Review of a helical minibinder for a DUF6916 domain-containing protein

The site considered here is awkward because it is neither greasy nor polar throughout. It lies mostly on the strands of a DUF6916 domain-containing protein from Pseudoalteromonas, where leucines and a tryptophan sit among serines, threonines, glutamines and charged side chains. A binder has to cover the hydrophobic patches without burying the polar groups around them unpaired. The partner is a small helical protein of 86 residues. Structures and binding outcomes alike are computed from predicted complexes, and nothing here has been measured.

Target sequence: MEKFNYDNLLGIVGSKAKVSAEQGGTELTIDAVERTSLHGNQWDAFCVVMKGSEDCPLMQGTYTLKHDAFDSVELLISPNSSTEYEIHVSRKIAN

Starting binder sequence: QKFRLSEDELLSIANYLLENGPDIVAIGIFLLNYQNEYLSLEEKREARERIEAKVQEHEERGSDDEEELIKEIVELVQEIIEAYNQ

Predicted complex (target, then binder):
């Protein structure tokens, strides 16, 4: 069962997740979780907004995210600014 | 002195990412950011809505041709980049 899902993420808005790549790690705060227009009967879709420190801006890339609510997942993080990031999830719903 | 990636170059990157895990909407946003340092939240939201609409259209016409979908996403990404950089 995929634990990085809409309901689990909503339940932890305001908490911090560990974010790491091979060169090191940081923490990002889960700021918002919202359904997107693709979400429906065919697609499970949502966007996670995360906030970080000005001291540690992240480049766009694939990172490992860790939190007790979803354990560990590798995801593409897309920056909006030096302190704000988005993760876009679009999963096709099986029959 | 900015170089824009060709459609073929974008498609190559997109196919690599698709084979290695990221979701198709995330790939579309990645390609946009790759050509522009950062999109504003408003620009990214608008772009995501257009990308998601393309995925929905593909689903509604009953296609299971993932190669066609990723090509359509890449074409859309190029269109968006051109609009933002005018």
């Amino acid at each position: 069962m995929e634990k990085f899902n809409y309901d689990n993420l909503l339940g932890i808005v305001g908490s911090k997740a560990k974010v790491s790549a091979e060169q090191g790690g940081t923490e990002l705060t889960i700021d918002a979780v919202e359904r997107t227009s693709l979400h429906g009967n065919q697609w499970d879709a949502f966007c996670v907004v995360m906030k970080g420190s000005e001291d540690c801006p992240l480049m766009q890339g694939t990172y490992t995210l860790k939190h007790d609510a979803f354990d560990s997942v590798e995801l593409l993080i897309s920056p909006n600014s030096s302190t704000e990031y988005e993760i876009h999830v679009s999963r096709k719903i099986a029959n | 002195q900015k170089f824009r990636l060709s459609e073929d170059e974008l498609l190559s990157i997109a196919n690599y990412l698709l084979e290695n895990g990221p979701d198709i909407v995330a790939i579309g946003i990645f390609l946009l950011n790759y050509q522009n340092e950062y999109l504003s939240l408003e620009e990214k939201r608008e772009a995501r809505e257009r990308i998601e609409a393309k995925v929905q259209e593909h689903e509604e016409r009953g296609s299971d041709d993932e190669e066609e979908l990723i090509k359509e996403i890449v074409e859309l990404v190029q269109e968006i980049i051109e609009a933002y950089n005018q």

In the starting model, the loop before the binder's helix 2 carries Pro22, against target Leu76, and Asp23, whose side chain hydrogen-bonds to the backbone of target Ser90. Helix 2 follows, with Val25 on Ser90, Ala26 and Ile29 near His88, and Phe30 and Asn33 at Gln60. Helix 3 covers the other side. There Lys44 bonds to Ser78, Asn80 and the backbone of Pro79, Glu52 bonds around Thr36, Ser37 and Leu38, Val55 sits on Leu38 and Trp43, and Glu59 pairs with Lys92. This design is the first running best.

The first variant is Val55→Tyr, in helix 3. What happens to binding with Val55→Tyr is that it is predicted to go down, and by a large margin. The valine touches both Leu38 and Trp43 of the target, while the tyrosine keeps only Trp43. Elsewhere, binder Val25 loses Ser90, Asn33 loses its hydrogen bond to Ser78 and Glu59 loses Gln42. A likely reason is size: the larger ring does not fit where the compact valine does, and the rest of the interface shifts. The starting design remains the running best.

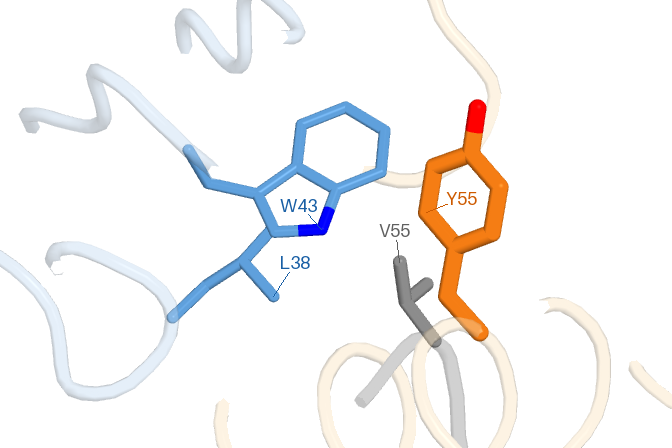
Close-up of Val55→Tyr, with the old side chain in gray, the new one in orange and the target's Leu38 and Trp43 in blue. In every panel, a dashed line is a polar contact in that particular model; the text counts only contacts that most of the models share.

The next variant is Ile24→Val, at the start of helix 2. Predicted binding of the target by this binder after Ile24→Val remains comparable. The isoleucine only grazes target Ser90, and the valine makes no lasting contact, though neighboring Asp23 now reaches Val89. Trimming a side chain that does so little at the interface plausibly costs little. The running best is unchanged.

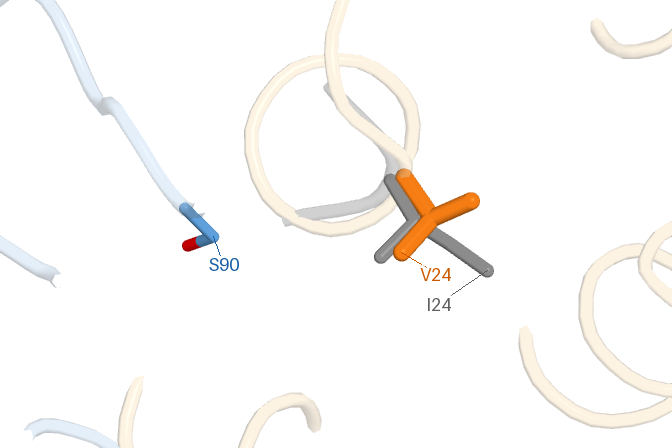
Close-up of Ile24→Val beside the target's Ser90.

Next comes Gln56→Met, in helix 3. Carrying Gln56→Met, the binder is predicted to bind like the running best. The glutamine has only passing contact with target Leu38 and Trp43, whereas the methionine settles against Leu38. That is a sensible hydrophobic pairing, and the contacts do not show why it adds nothing. The substitution is not carried forward.

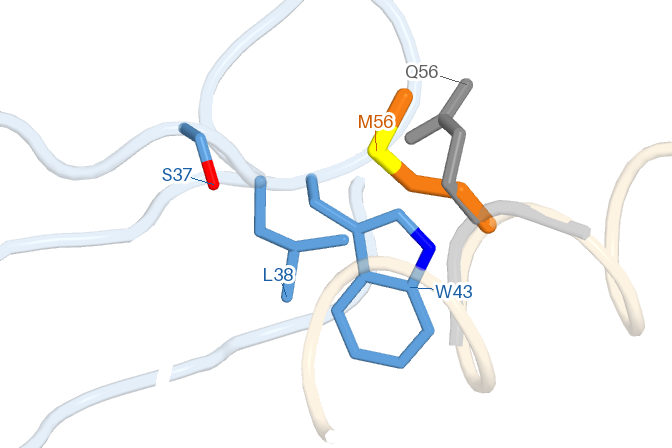
Close-up of Gln56→Met with the target's Ser37, Leu38 and Trp43.

With Val25→Leu, in helix 2, binding comes out much weaker in the prediction than for the running best. The valine rests on target Ser90, and the leucine, only slightly larger and just as hydrophobic, barely reaches it. Since polarity hardly changes, the likeliest cause is size and shape: the position seems to want a short side chain close to the serine. The running best stays as it was.

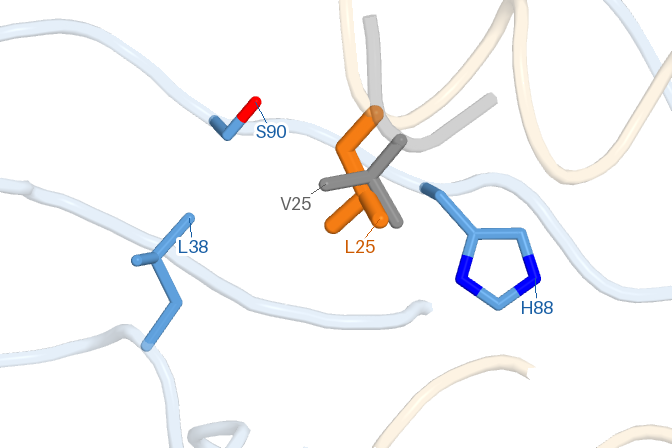
Close-up of Val25→Leu with the target's Leu38, His88 and Ser90.

Consider Arg48→Met, in helix 3, which tends to worsen binding in the model. The arginine lies against target Thr36. The methionine keeps that contact and adds one with His88, so a tally of contacts would point the other way. What disappears is a positive charge and its polarity in a largely polar neighborhood, which may be the reason, although the contacts do not prove it. Arg48 is retained.

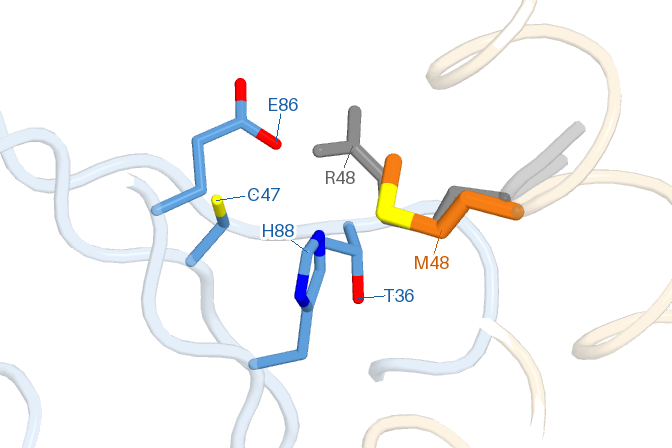
Close-up of Arg48→Met with the target's Thr36, Cys47, Glu86 and His88.

The next variant is Phe30→Gln, in the middle of helix 2. What happens to binding with Phe30→Gln is that it is expected to go down. Both side chains touch target Gln60 and Leu76, and in both cases the binder's own backbone at position 30 hydrogen-bonds to Gln60. The glutamine, however, sets a polar amide against the hydrophobic Leu76 without finding a hydrogen bond of its own, which may explain the loss. Phe30 stays in the running best.

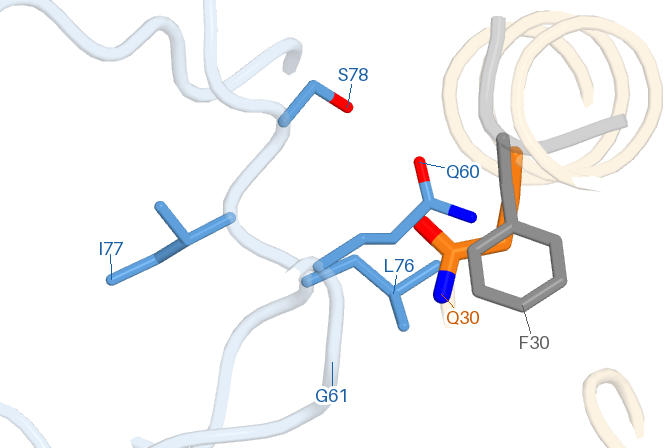
Close-up of Phe30→Gln with the target's Gln60, Gly61, Leu76, Ile77 and Ser78.

The following variant is Pro22→Gln, in the loop before helix 2. Predicted binding of the target by this binder after Pro22→Gln improves. Proline can offer only hydrophobic contact with target Leu76. Glutamine keeps that contact, and its side chain also hydrogen-bonds to the backbone of Leu76. Around it, Leu17 of the binder now meets Leu76, and Asp23 touches Val89 and bonds to the side chain of Ser90, while Val25 loses its contact with Ser90. The new side-chain hydrogen bond is the most direct explanation. This variant becomes the running best, so Gln22 is carried forward.

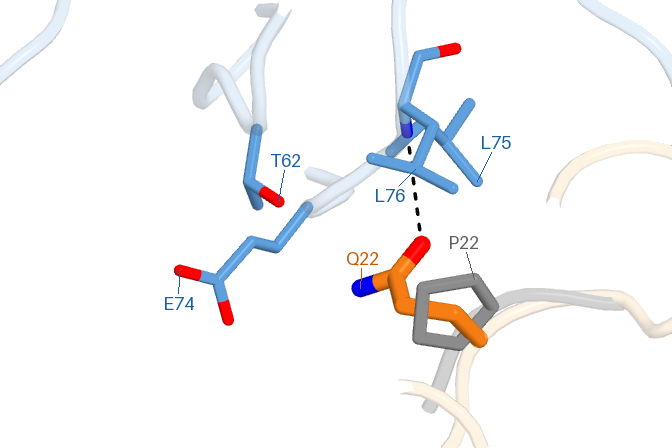
Close-up of Pro22→Gln with the target's Thr62, Glu74, Leu75 and Leu76.

Next is Asp23→Tyr, one residue along the same loop. Carrying Asp23→Tyr, the binder is predicted to bind better than the running best. The aspartate touches target Val89 and Ser90 and hydrogen-bonds to Ser90. The tyrosine gives up those bonds but spreads over Leu75, Val89, Ser90 and Arg91, and bonds to Arg91. Gln22 gains a hydrogen bond to the backbone of Glu74 and a contact with Leu75, and the binder's backbone at Val25 bonds to Ser90. A broad aromatic ring with a polar end plausibly suits this mix of hydrophobic and polar neighbors better than a short acid. Tyr23 joins Gln22 in the new running best.

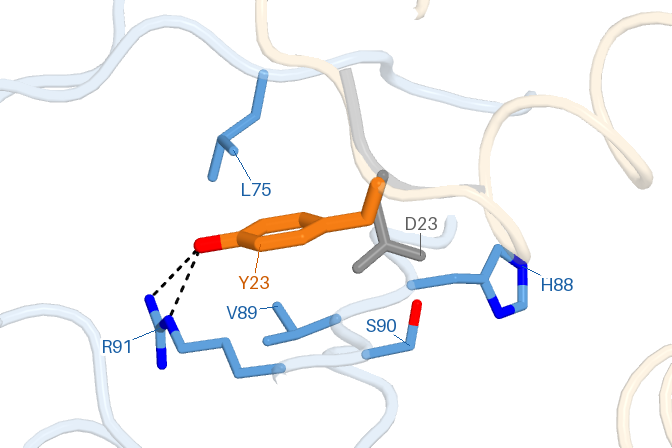
Close-up of Asp23→Tyr with the target's Leu75, His88, Val89, Ser90 and Arg91.

With Leu41→Arg, in helix 3, binding comes out about equal to the running best in the prediction. The leucine sits against target Asn80. The arginine leaves it, forms salt bridges with target Glu34 and Glu84, and touches Val49. Meanwhile, binder Arg45 loses its own salt bridge with target Glu86. New charge pairing offset by lost contacts would account for the flat result. Leu41 is kept.

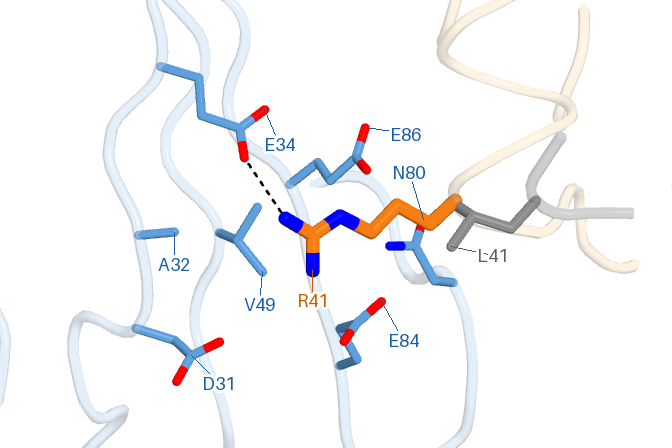
Close-up of Leu41→Arg with the target's Asp31, Ala32, Glu34, Val49, Asn80, Glu84 and Glu86.

Consider Glu59→Asp, toward the far end of the helix 3 contacts, which tends to leave binding alone in the model. The glutamate touches target Gln42 and forms a salt bridge with Lys92. The shorter aspartate loses Gln42 but holds the salt bridge. The shared negative charge is probably what matters most here. The running best does not change.

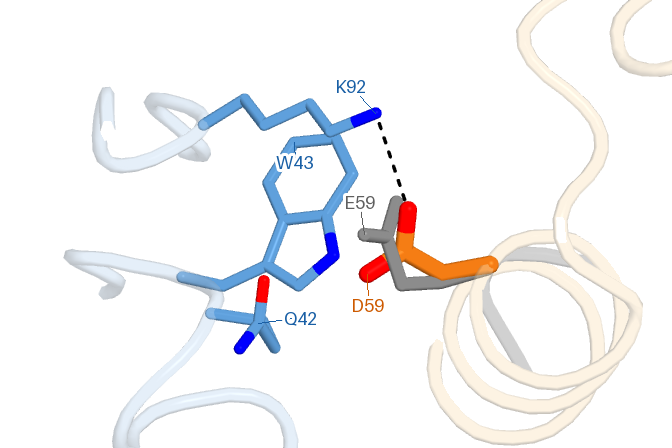
Close-up of Glu59→Asp with the target's Gln42, Trp43 and Lys92.

The next variant is Leu17→Arg, in helix 1. What happens to binding with Leu17→Arg is that it is predicted to go down sharply. The leucine lies on target Leu76. The arginine still touches Leu76 and gains a hydrogen bond to Thr62, but binder Gln22 loses its bonds to the backbones of Glu74 and Leu76, along with its contact with Leu75. A long, charged side chain beside a leucine patch probably fits poorly and disturbs the neighboring loop. Leu17 stays.

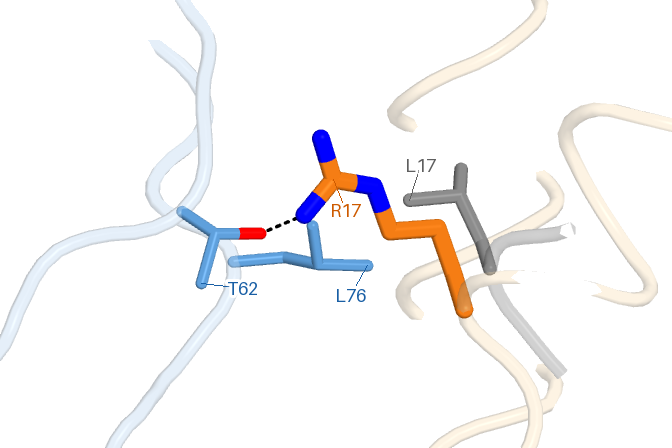
Close-up of Leu17→Arg with the target's Thr62 and Leu76.

A second variant at position 30 is Phe30→Tyr. Predicted binding of the target by this binder after Phe30→Tyr remains comparable. The contacts with target Gln60 and Leu76 are the same, as is the binder's backbone hydrogen bond to Gln60. The added hydroxyl finds no partner on the target, and the aromatic ring is preserved, so little change is unsurprising. Phe30 remains.

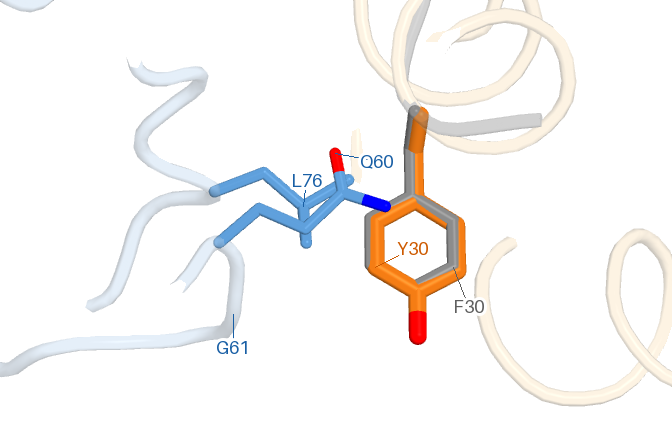
Close-up of Phe30→Tyr with the target's Gln60, Gly61 and Leu76.

The next variant, Gln22→Pro, restores the original loop residue, now beside Tyr23. Carrying Gln22→Pro, the binder is predicted to bind far worse than the running best. Proline keeps contact with target Leu76 but loses the side-chain hydrogen bonds to the backbones of Glu74 and Leu76. Binder Leu17 also comes away from Leu76, and Tyr23 from Leu75. Proline's side chain cannot form such hydrogen bonds, which is the simplest reason. Gln22 stays.

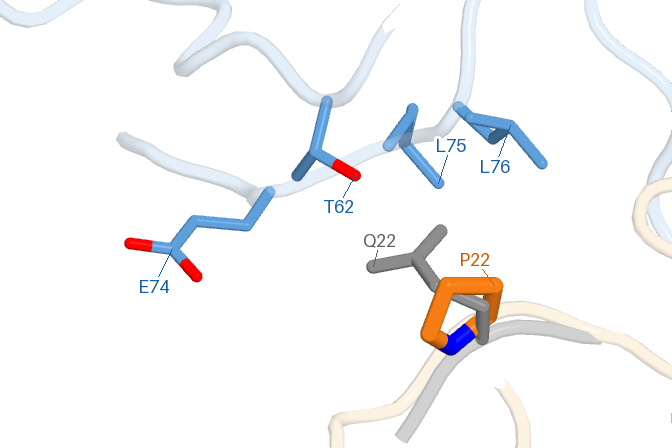
Close-up of Gln22→Pro with the target's Thr62, Glu74, Leu75 and Leu76.

With Phe30→Gly, in helix 2, binding comes out stronger in the prediction than for the running best. The phenylalanine's contacts with target Gln60 and Leu76 vanish, yet the backbone hydrogen bond from position 30 to Gln60 survives. Val25 now touches His88 and Tyr34 touches Gln60, while Ala26 loses Leu76. Removing the bulky ring may let its neighbors sit closer, though this is tentative, since glycine also tends to loosen a helix. Gly30 is carried forward, with Gln22 and Tyr23, in the new running best.

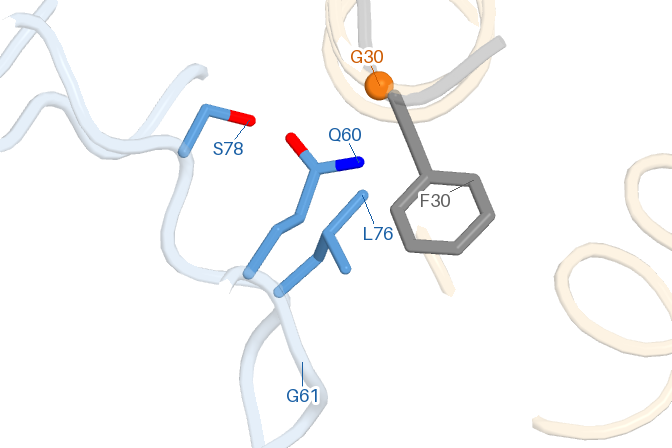
Close-up of Phe30→Gly with the target's Gln60, Gly61, Leu76 and Ser78.

Consider Leu39→Val, in the loop before helix 3, which tends to leave binding alone in the model. The leucine has no lasting contact with the target, and the valine only brushes Pro79 and Asn80. Nearby, Asn33 swaps its hydrogen bond to Gln60 for looser contacts with Gln60 and Pro79, Tyr38 gains Pro79 and Leu41 loses Asn80. These small changes probably cancel. The running best holds.

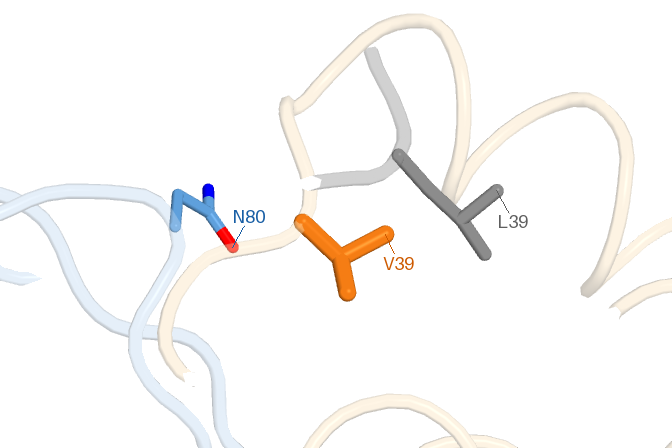
Close-up of Leu39→Val beside the target's Asn80.

Next is Lys44→Thr, in helix 3. What happens to binding with Lys44→Thr is that it is predicted to stay put. The lysine side chain hydrogen-bonds to target Asn80 and to the backbone of Pro79, and the shorter threonine keeps only Asn80. Val25, Asn33 and Leu41 each lose a contact, while Tyr38 moves onto Pro79, Asn80 and Ser81. The remaining polar bond and the tyrosine's new contacts may make up the difference. Lys44 is kept.

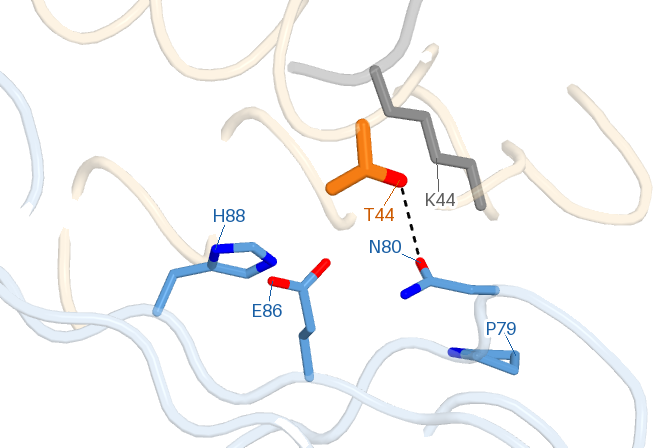
Close-up of Lys44→Thr with the target's Pro79, Asn80, Glu86 and His88.

Glu59→Asp returns, this time alongside Gly30. Predicted binding of the target by this binder after Glu59→Asp remains comparable. The aspartate again loses target Gln42 and keeps the salt bridge with Lys92, and here it also touches and hydrogen-bonds to Trp43. The preserved charge pairing again fits the result. Glu59 stays.

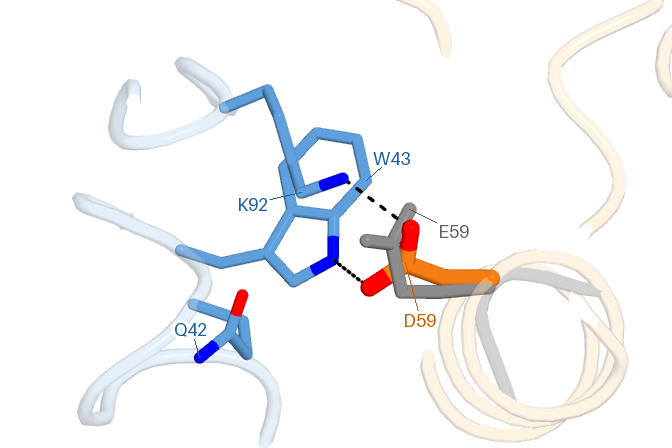
Close-up of Glu59→Asp in the Gly30 background, with the target's Gln42, Trp43 and Lys92.

A second variant at position 44 is Lys44→Glu. Carrying Lys44→Glu, the binder is predicted to bind far worse than the running best. The model no longer places the binder reliably, so there are no new contacts to interpret. The lysine's bonds to Asn80 and the Pro79 backbone can't be counted on, and its charge is reversed on a side of the target that also holds Glu84 and Glu86. Repulsion between acids is a reasonable inference. Lys44 stays.

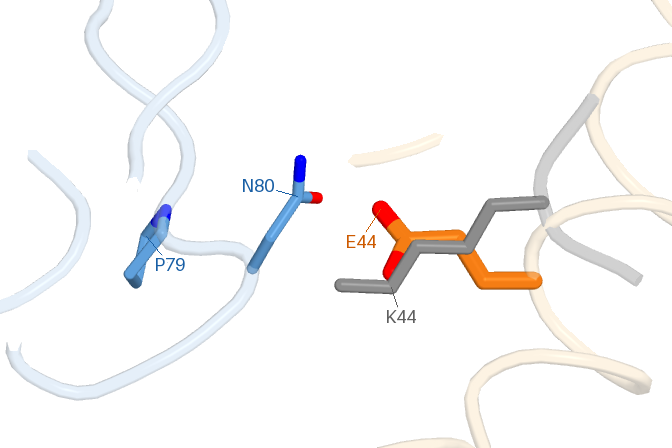
Close-up of Lys44→Glu with the target's Pro79 and Asn80.

The last variant is Tyr34→Glu, in helix 2. With Tyr34→Glu, binding comes out about equal to the running best in the prediction. The tyrosine rests against target Gln60, and the glutamate hydrogen-bonds to it instead. One modest interaction replaces another, which fits the flat outcome. Tyr34 is retained.

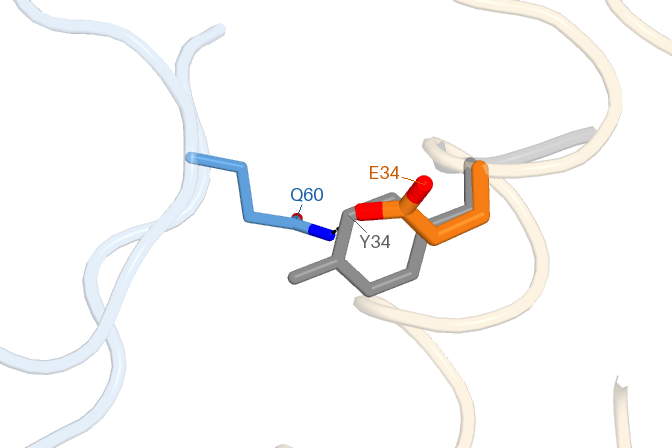
Close-up of Tyr34→Glu beside the target's Gln60.

The overall best is therefore the design carrying Pro22→Gln + Asp23→Tyr + Phe30→Gly, with a large predicted improvement over the start and a confidently modelled interface.

Final binder sequence: QKFRLSEDELLSIANYLLENGQYIVAIGIGLLNYQNEYLSLEEKREARERIEAKVQEHEERGSDDEEELIKEIVELVQEIIEAYNQ

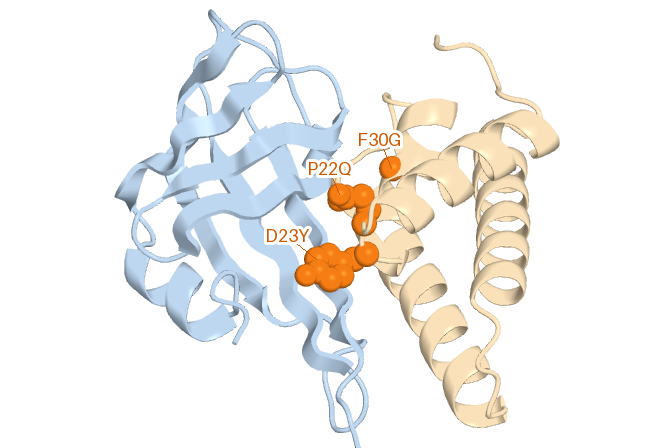
The whole final complex, with the target in pale blue, the binder in pale orange and the side chains that differ from the start as orange spheres.

What this target wants, as far as the predictions go, is a loop that combines hydrogen bonding with hydrophobic cover. At position 22 they favor glutamine over proline, in both backgrounds tried, because its side chain can reach the backbone of the Glu74 to Leu76 strand. At 23 they favor tyrosine over aspartate, spanning Leu75 to Arg91. Position 17 should stay hydrophobic against Leu76, and arginine is best avoided there.

In helix 2, position 25 favors valine, and even leucine is predicted to cost a great deal. Position 30 favors glycine, accepts phenylalanine or tyrosine equally, and does worse with glutamine, so its backbone bond to Gln60 seems more useful than a large side chain. Position 34 can be aromatic or acidic.

In helix 3, keep a compact valine at 55, not tyrosine, and arginine rather than methionine at 48. Position 44 can be lysine or threonine but not glutamate. Position 59 should stay acidic to pair with Lys92, and either length appears to serve. Glu52, never varied, bonds to Thr36, Ser37 and the backbone of Leu38 and is sensibly left alone. Positions 24, 39, 41 and 56 tolerated the single changes tried, so they offer room for other needs. Above all, a new contact is not a gain in itself: methionine at 48 and arginine at 17 each added one, and both were predicted to bind worse.